Student: The target is a nucleotidyltransferase from Ignavibacteriota: MAEIPDNVKNIIEKLISKLEINQIRIDKAILFGSYAEGKYDEWSDIDLALVSKDFSGSRFYDNLKVLDAALDIDSGISPMTYLPDDFTPDNLFVRDILRKGIQIR

The starting antibody Fv, numbered sequentially along each chain, is: VH: EVQLVESGGGLVQPGGSLRLSCAASGYFYYKVKIHWVRQAPGKGLEWIGGIRPVTGSTIFSPKFKGRFTISADTSKNTAYLQMNSLRAEDTAVYYCARGDLLNPGDYWGQGTLVTVSS VL: DIQMTQSPSSLSASVGDRVTITCRASSSSSDSTLHWYQQKPGKAPKLLIYSTSLLRSGVPSRFSGSRSGTDFTLTISSLQPEDFATYYCQQSDIITGLATFGQGTKVEIK

A model of the two together, with the target as the first chain:
């Protein structure tokens, strides 16, 4: 099992807390990309898939709202937002996340 | 280097409204936040609220919610504080401040005086 | 919601003295950050220290910041004539986005 640096885990938990206090409950949070594959350095982005039934369903609007919260915590967070119905293996990008990602929540 | 200039202060009667401007010499990058802070004569600093101009997201001190609003126009590199239903206790020097994640409140304007009096 | 109690409200010190100013948060929060500002009469505040202990570029090394629990401390190791000013702490809550200033500490040189 790939080990996630403690600071990265803490950053993700802060983001989830900030979103939830703002009425966006996170159903799943999955780390993907270089951190999930163990190919990271200190400058790598934190690629994070967030699944919530509280998202509007507009990816542009939802991504912007999450990015605004993330910028208060760490500028290296790269979020992707999904409704639960859109986070399925039928989407090839989501399939890759499900195969290679590390679920934090 | 960024310079901030507040404007729009002056004398206003109780119950009146006033819009303050915070003009920045530098571009509002995506990380930038603009804050409004006031200081009544002889008193301490009081945070009013802030805005991330690129996203338009605002946050307010609970004390000021409802009477004051904050907006920004990124094409003009300017943030605004709209103050309504002004009272004598709103008399203060109003500052804007600019920062980002690493250096909150890193740049400040020189302030603009708002006097609320009959 | 978090209130900052800054102490002392004023102090007098001589050039060369070690000066300590404390801000206490009303509640424990691991998700808050604290910053220190200096303000001279008729001037806007200047950021000295951000994120508890990080000196802003160009700030003299005689300024330092530290934390113990809910107590945050600004220290001036050897007070200089240009250091007489009012000092404010400012807490930022990363989760709520709210900010709060302490009441200020006036440092007078005698």
């Amino acid at each position: 099992m790939a080990e996630i640096p403690d600071n990265v885990k803490n950053i993700i938990e802060k983001l989830i807390s900030k979103l939830e206090i703002n009425q966006i409950r996170i159903d799943k949070a999955i780390l993907f990309g270089s951190y999930a594959e163990g190919k990271y350095d200190e400058w790598s982005d934190i690629d994070l898939a967030l699944v919530s039934k509280d998202f509007s369903g507009s990816r542009f609007y939802d991504n912007l709202k999450v990015l605004d919260a993330a910028l208060d915590i760490d500028s290296g967070i790269s979020p992707m937002t999904y409704l639960p119905d859109d986070f399925t293996p039928d989407n090839l990008f989501v399939r890759d996340i499900l195969r290679k990602g590390i679920q934090i929540r | 280097e960024v310079q901030l200039v507040e404007s729009g202060g002056g004398l206003v009667q109780p119950g009146g409204s006033l819009r303050l401007s915070c003009a920045a010499s530098g571009y509002f990058y995506y990380k930038v936040k603009i804050h409004w802070v006031r200081q009544a004569p002889g008193k301490g600093l009081e945070w009013i609220g802030g805005i991330r101009p690129v996203t338009g997201s605002t946050i307010f001190s609970p004390k000021f919610k409802g009477r004051f609003t904050i907006s920004a126009d990124t094409s003009k590199n300017t943030a605004y504080l709209q103050m309504n239903s002004l009272r004598a206790e709103d008399t203060a020097v109003y500052y804007c401040a600019r920062g980002d994640l690493l250096n909150p409140g890193d740049y400040w304007g020189q302030g603009t005086l708002v006097t609320v009096s009959s | 919601d978090i209130q900052m109690t800054q102490s002392p409200s004023s102090l007098s010190a001589s050039v060369g003295d070690r000066v300590t100013i404390t801000c206490r948060a009303s509640s424990s929060s691991s998700d808050s950050t604290l910053h220190w500002y200096q303000q001279k009469p008729g001037k806007a505040p200047k950021l000295l220290i951000y994120s508890t202990s990080l000196l802003r570029s160009g700030v003299p090394s005689r300024f330092s910041g530290s934390r113990s629990g809910t107590d945050f401390t600004l220290t001036i190791s050897s007070l200089q004539p240009e250091d007489f000013a009012t000092y404010y702490c400012q807490q930022s809550d990363i989760i709520t986005g709210l900010a709060t200033f302490g009441q200020g500490t006036k440092v007078e040189i005698k």

Tutor: All the structures and effects on binding here are computed, judged from predicted interfaces rather than measured.

Student: What does HC S57D/L101S do? HC Ser57 hydrogen-bonds to target Asp68, and HC Leu101 rests against target Asp72 and Ile73.

Tutor: It is a much poorer predicted binder than the starting design, our template, and has no reliable docking position. Aspartate at HC 57 would face another carboxylate, so repulsion is plausible, though the two mutations can't be separated.

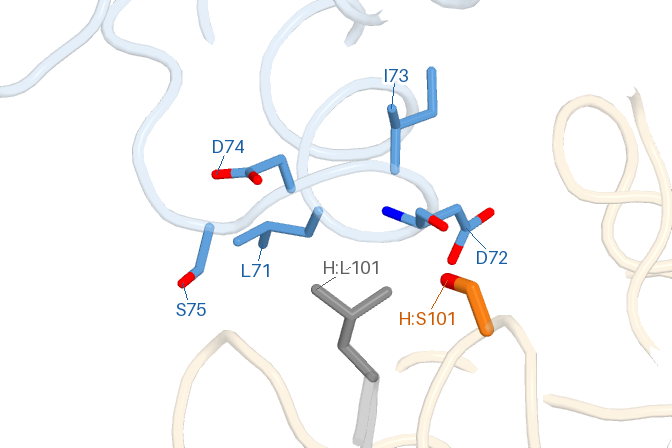
HC L101S is overlaid on the template pose near target Leu71 to Ser75, with the old side chain gray, the new one orange and the target blue. Throughout, dashed lines are the polar contacts of just the one model drawn; the text counts only contacts that most of the models share.

Student: And HC K33W/T55S/S57D? In CDR-H1, Lys33 forms a salt bridge with target Asp72. In CDR-H2, Thr55 touches target Leu64 and, like Ser57, hydrogen-bonds to target Asp68.

Tutor: That is a large predicted loss, with no dependable pose. Removing a positive charge and adding a negative one probably suits this acidic stretch of helix badly.

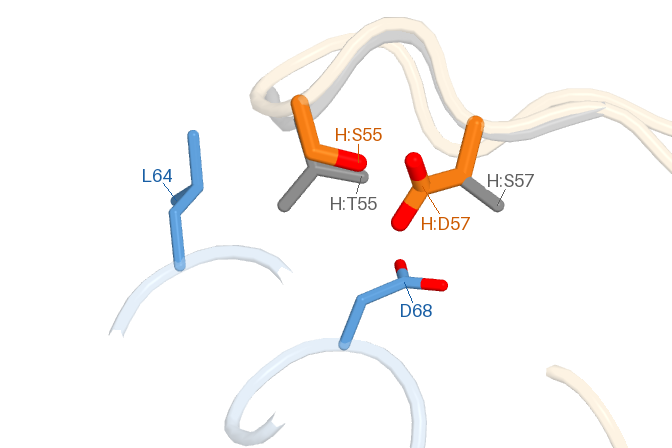
HC T55S/S57D is overlaid on the template pose beside target Leu64 and Asp68.

Student: How about HC T55S/L101S with LC D31S? The HC residues touch target Leu64, Asp68, Asp72 and Ile73, while LC Asp31 lies against target Lys14.

Tutor: Predicted binding is far weaker, and the placement is uncertain. The mutant gives up a methyl group, a leucine side chain and a charge near a lysine. Any of these could contribute.

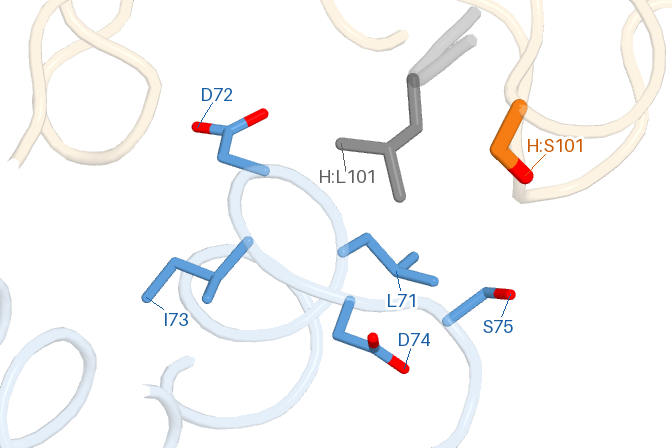
HC L101S is superimposed on the template pose alongside target Leu71 to Ser75.

Student: What if HC Ser57, on target Asp68, and LC Asp31, on target Lys14, change through HC S57G and LC D31G?

Tutor: The pair is expected to hurt badly, and no trustworthy complex emerges. Glycine offers no side chain to either partner and may also loosen both loops.

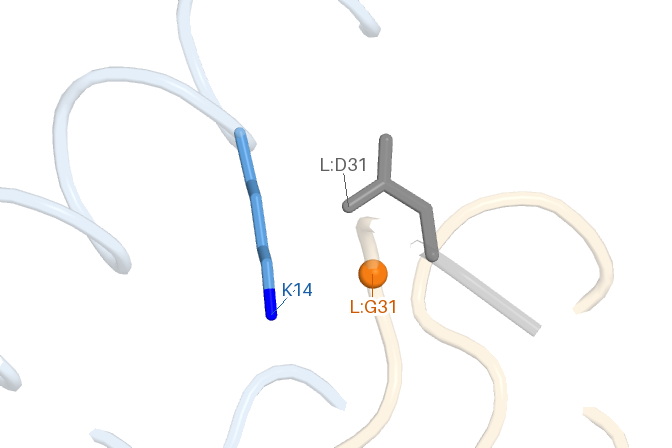
LC D31G is shown with target Lys14.

Student: Take HC S57N/L101A with LC D31N. The old residues meet target Asp68, Asp72 with Ile73, and Lys14, respectively.

Tutor: Predicted binding is essentially unchanged, so the template stays. HC Asn57 keeps the hydrogen bond and contact with target Asp68, as a neutral amide can. HC Ala101 makes no lasting contact, and LC Asn31 only grazes target Lys14. Apparently neither that leucine nor that negative charge is indispensable.

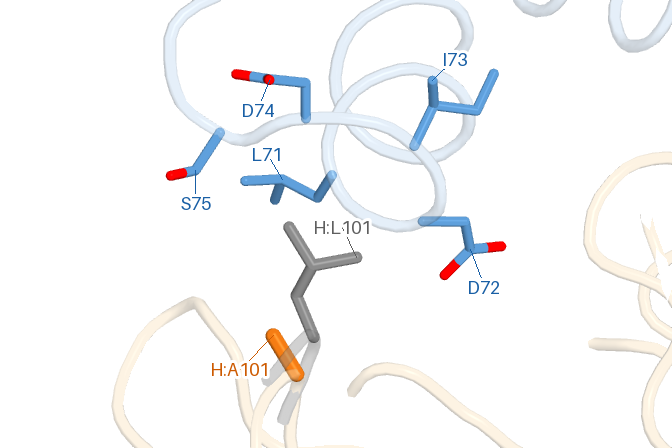
HC L101A is shown near target Leu71 to Ser75.

Student: What about HC K33Y/S57Y, at the salt bridge to target Asp72 and the hydrogen bond to target Asp68?

Tutor: This mutant is a far poorer predicted binder and lacks a credible pose. Tyrosine cannot replace the charge of HC Lys33, which may explain it. The paired change says little about tyrosine at HC 57 alone.

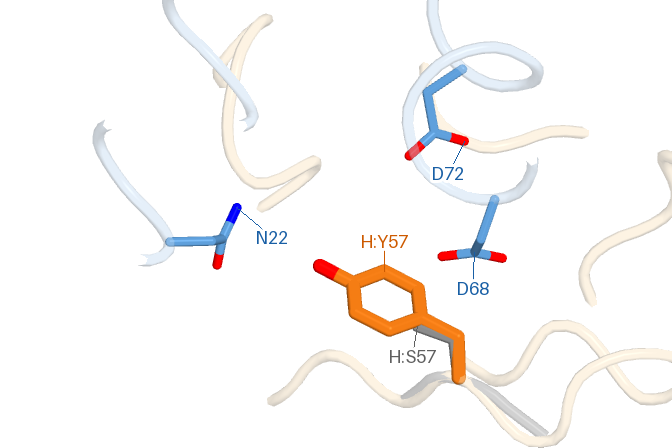
HC S57Y is overlaid on the template pose with target Asn22, Asp68 and Asp72.

Student: Now HC Y30N/T55P. HC Tyr30 leans on target Leu71, and HC Thr55 contacts target Leu64 and Asp68.

Tutor: The predicted loss is large, and the docking is unresolved. Asparagine is probably a poor partner for leucine, while proline lacks threonine's hydroxyl and could distort CDR-H2.

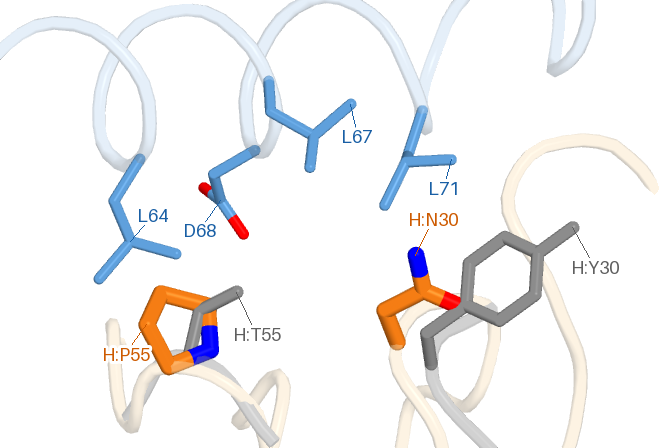
HC Y30N/T55P is placed on the template pose near target Leu64, Leu67, Asp68 and Leu71.

Student: How does HC K31I with LC D31M fare? HC Lys31 hydrogen-bonds to Ser75 in a target loop, and LC Asp31 touches target Lys14.

Tutor: Predicted binding drops sharply, with no reliable arrangement of the partners. Both mutations put nonpolar side chains opposite polar ones. Losing a lysine near an acidic surface may also count.

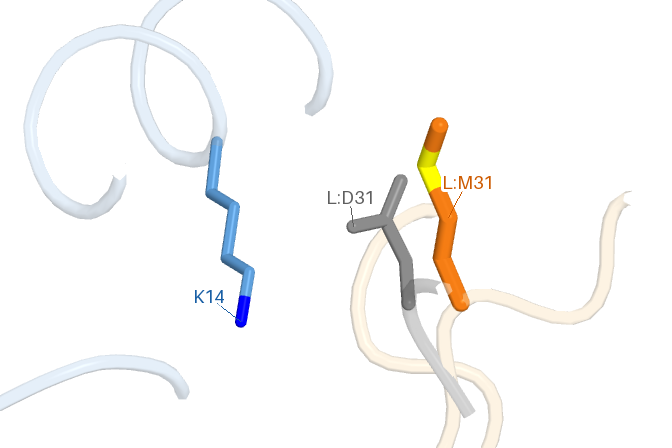
LC D31M is overlaid on the template pose next to target Lys14.

Student: And HC L101I/D106Q with LC A99W? Of the old residues, only HC Leu101 steadily touches the target, at Asp72 and Ile73.

Tutor: They are expected to hurt a great deal, leaving the pose in doubt. The contacts don't explain why. Perhaps the bulky tryptophan or the lost aspartate disturbs the shape of the CDR3 loops.

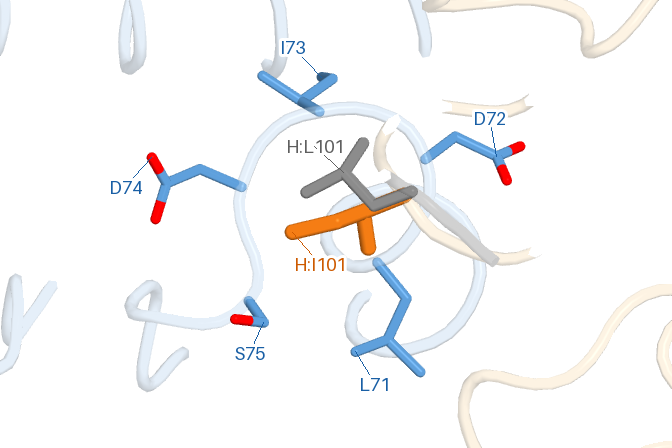
HC L101I is superimposed on the template pose near target Leu71 to Ser75.

Student: Consider HC R52K with LC I95D. HC Arg52 forms salt bridges with target Asp68 and Asp72 and touches Leu71. LC Ile95 nestles among target Lys14, Ser17, Lys18 and Ile21, its backbone hydrogen-bonding to Lys18.

Tutor: Predicted binding is much weaker, and no convincing pose remains. Lysine keeps the charge but may not span both aspartates as arginine's broad guanidinium does. Aspartate, despite the nearby lysines, would lose isoleucine's nonpolar fit. Either could be responsible.

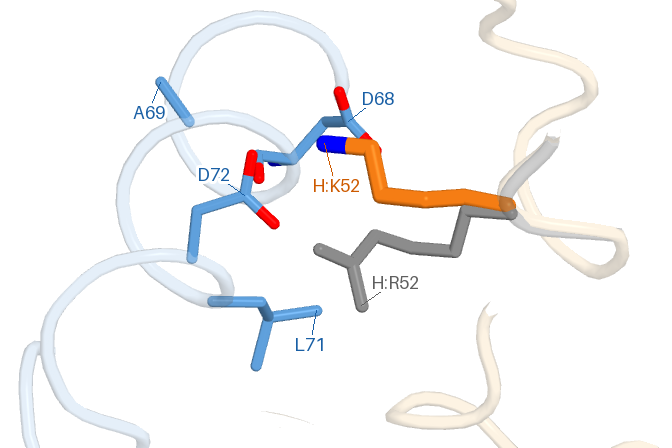
HC R52K is overlaid on the template pose with target Asp68, Ala69, Leu71 and Asp72.

Student: What happens with HC Y30L/D100E? HC Tyr30 touches target Leu71, and HC Asp100 has no persistent target contact.

Tutor: This is a better predicted binder and becomes the template. HC Leu30 reaches target Leu67 as well as Leu71, while HC Glu100 still makes no regular contact. An aliphatic side chain plausibly fits these leucines, which sit a helical turn apart, though an indirect contribution from the glutamate remains possible.

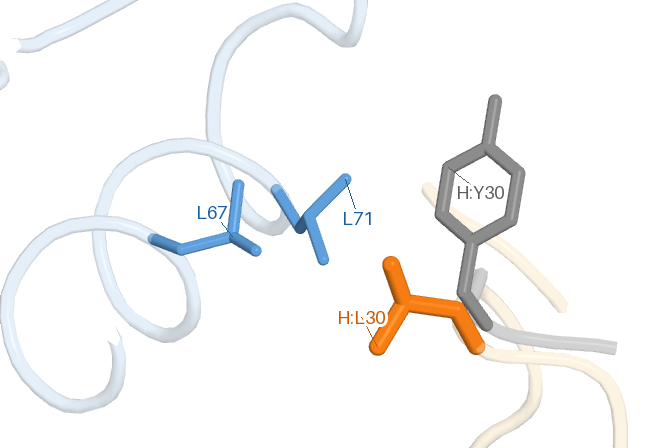
HC Y30L is shown against target Leu67 and Leu71.

Student: On that template, what of HC T55P/S57D with LC D31P? HC Thr55 and Ser57 hydrogen-bond to target Asp68, the threonine also touching Leu64. LC Asp31 now just brushes target Lys14.

Tutor: It is a large predicted loss without a settled pose. Both hydroxyls facing target Asp68 disappear and a like charge arrives, which probably spoils that site. The prolines may strain their loops too.

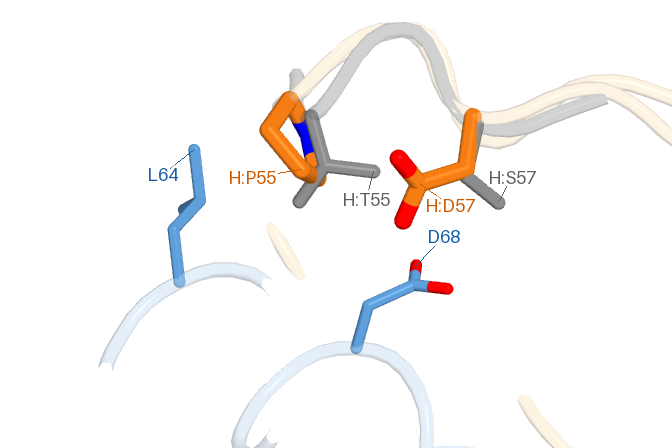
HC T55P/S57D is laid over the template pose beside target Leu64 and Asp68.

Student: Then HC L101D with LC D31F/T96V? The old contacts are all faint: HC Leu101 with target Leu71, Asp72 and Ser75, LC Asp31 with target Lys14, and LC Thr96 with target Lys18 and Ile21.

Tutor: Predicted binding is weaker. LC Phe31 sits more firmly on target Lys14, but LC Val96 only skims target Ile21. HC Asp101 grazes target Leu71 and Ser75 and no longer meets Asp72, possibly through charge repulsion.

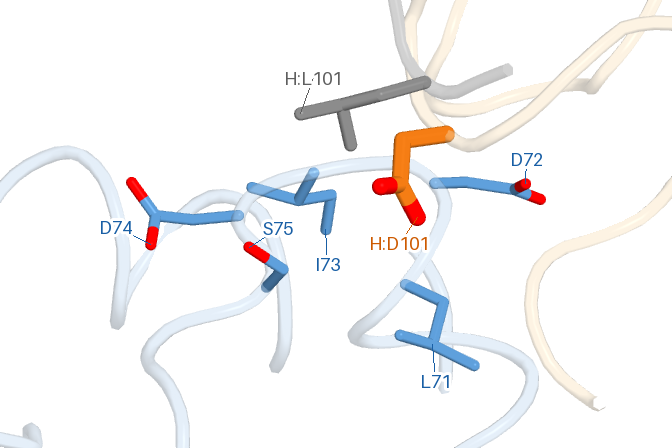
HC L101D is shown near target Leu71 to Ser75.

Student: How about HC S57Y/L101M with LC I94V? HC Ser57 hydrogen-bonds to target Asp68, and HC Leu101 lightly touches target Leu71, Asp72 and Ser75. LC Ile94 contacts target Ile73 and hydrogen-bonds through its backbone to target Lys18.

Tutor: Together they give a predicted gain and are carried forward. HC Tyr57 trades the hydrogen bond for broader contact across target Leu64, Lys65 and Asp68. LC Val94 keeps both interactions, HC Met101 has no steady partner, and HC Lys31 gains contact with target Ser75.

The ring's wider coverage is a plausible cause, though it isn't isolated. Its acceptance here suggests that K33Y was the problem in HC K33Y/S57Y, although the template differs.

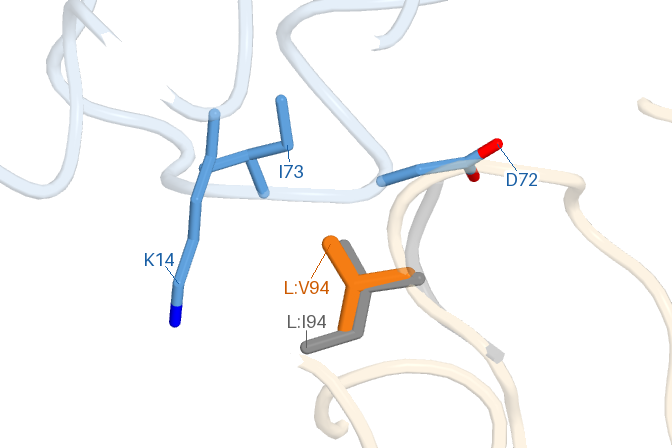
LC I94V is shown with target Lys14, Asp72 and Ile73.

Student: What does HC L30I/N103H do? In this template HC Leu30 rests on target Leu71, and HC Asn103 has no lasting contact.

Tutor: Predicted binding stays about level, and the template is kept. HC Ile30 touches target Leu67 and Leu71, HC His103 finds no partner, and HC Leu102 settles against target Asp72. Either aliphatic isomer seems to suit HC 30, and added contacts need not bring a gain.

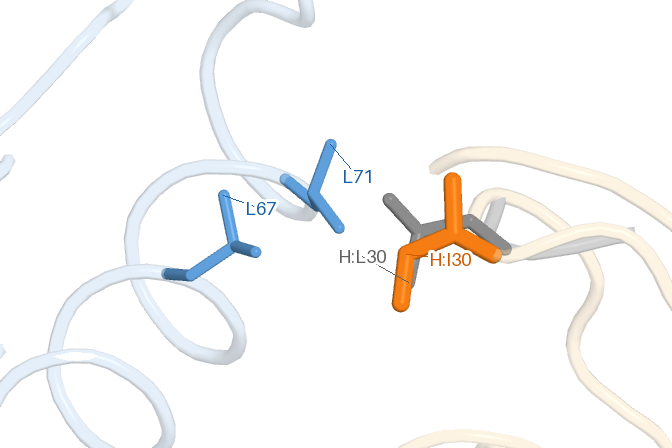
HC L30I is shown beside target Leu67 and Leu71.

Student: And HC M101S/L102V? HC Met101 has no steady target contact, while HC Leu102 just grazes target Asp72 and Ile73.

Tutor: These are expected to help, and the mutant becomes the template. HC Ser101 lies against target Asp72 and hydrogen-bonds to its backbone. HC Val102 also meets that aspartate, and HC Leu30 regains target Leu67. Smaller side chains may let CDR-H3 sit closer.

Serine at HC 101 also appeared in earlier predicted losses, so its companion mutations or the different template probably mattered there.

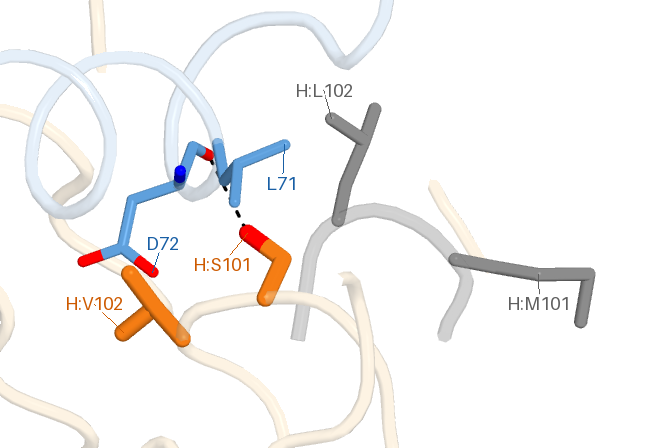
HC M101S/L102V is shown with target Leu71 and Asp72, the old binder overlaid on the new pose.

Student: What about LC V94L/I95M? Both old residues hydrogen-bond through their backbones to target Lys18. LC Val94 also touches target Ile73, and LC Ile95 meets target Lys14, Ser17, Lys18 and Ile21.

Tutor: The result is a much poorer predicted binder. LC Leu94 keeps its hydrogen bond but loses target Ile73. LC Met95 loses its hydrogen bond and target Ser17. Farther away, HC Thr55 leaves target Leu64 and HC Ser101 leaves target Asp72. The beta-branched originals may hold CDR-L3 in a shape that seats the whole Fv.

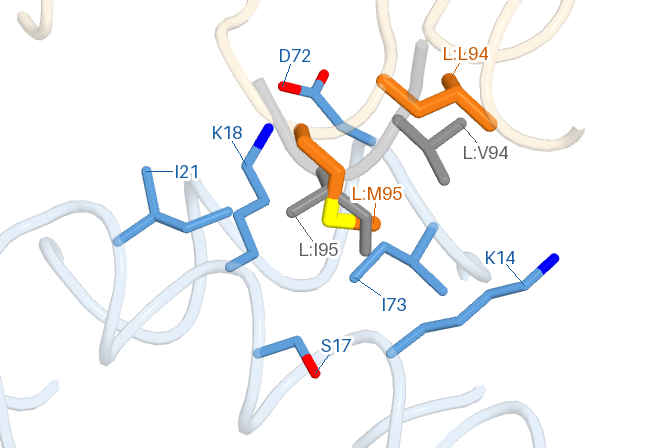
LC V94L/I95M is shown with target Lys14, Ser17, Lys18, Ile21, Asp72 and Ile73.

Student: Which design comes out best overall?

Tutor: The template carrying HC Y30L/S57Y/D100E/L101S/L102V and LC I94V. It has a confidently modelled interface and is a far better predicted binder than the start: VH: EVQLVESGGGLVQPGGSLRLSCAASGYFYLKVKIHWVRQAPGKGLEWIGGIRPVTGYTIFSPKFKGRFTISADTSKNTAYLQMNSLRAEDTAVYYCARGESVNPGDYWGQGTLVTVSS VL: DIQMTQSPSSLSASVGDRVTITCRASSSSSDSTLHWYQQKPGKAPKLLIYSTSLLRSGVPSRFSGSRSGTDFTLTISSLQPEDFATYYCQQSDVITGLATFGQGTKVEIK

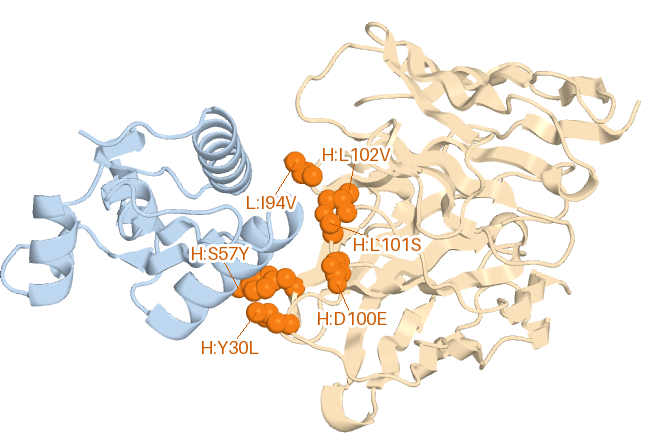
The whole final complex shows the target in pale blue, the binder in pale orange and side chains differing from the start as orange spheres.

Student: So what does this target want from a binder?

Tutor: The predictions favor positive charge facing its acidic helix, with HC Lys33 on target Asp72 and HC Arg52 spanning target Asp68 and Asp72. Around these they favor leucine or isoleucine at HC 30 for target Leu67 and Leu71, threonine at HC 55 for target Leu64 and Asp68, and tyrosine at HC 57 along target Leu64, Lys65 and Asp68.

Small residues, HC Ser101 and Val102, suit target Asp72, and HC Lys31 stays by target Ser75. LC 94 and 95 do best with beta-branched nonpolar residues that touch target Ile73 and the Lys14 to Ile21 helix face while their backbones hydrogen-bond to Lys18.

The predictions disfavor aspartate at HC 57 or 101, replacing HC Lys33 or Arg52, proline at HC 55, and leucine with methionine at LC 94 and 95. Every mutant combines mutations, so each single-position preference remains an inference.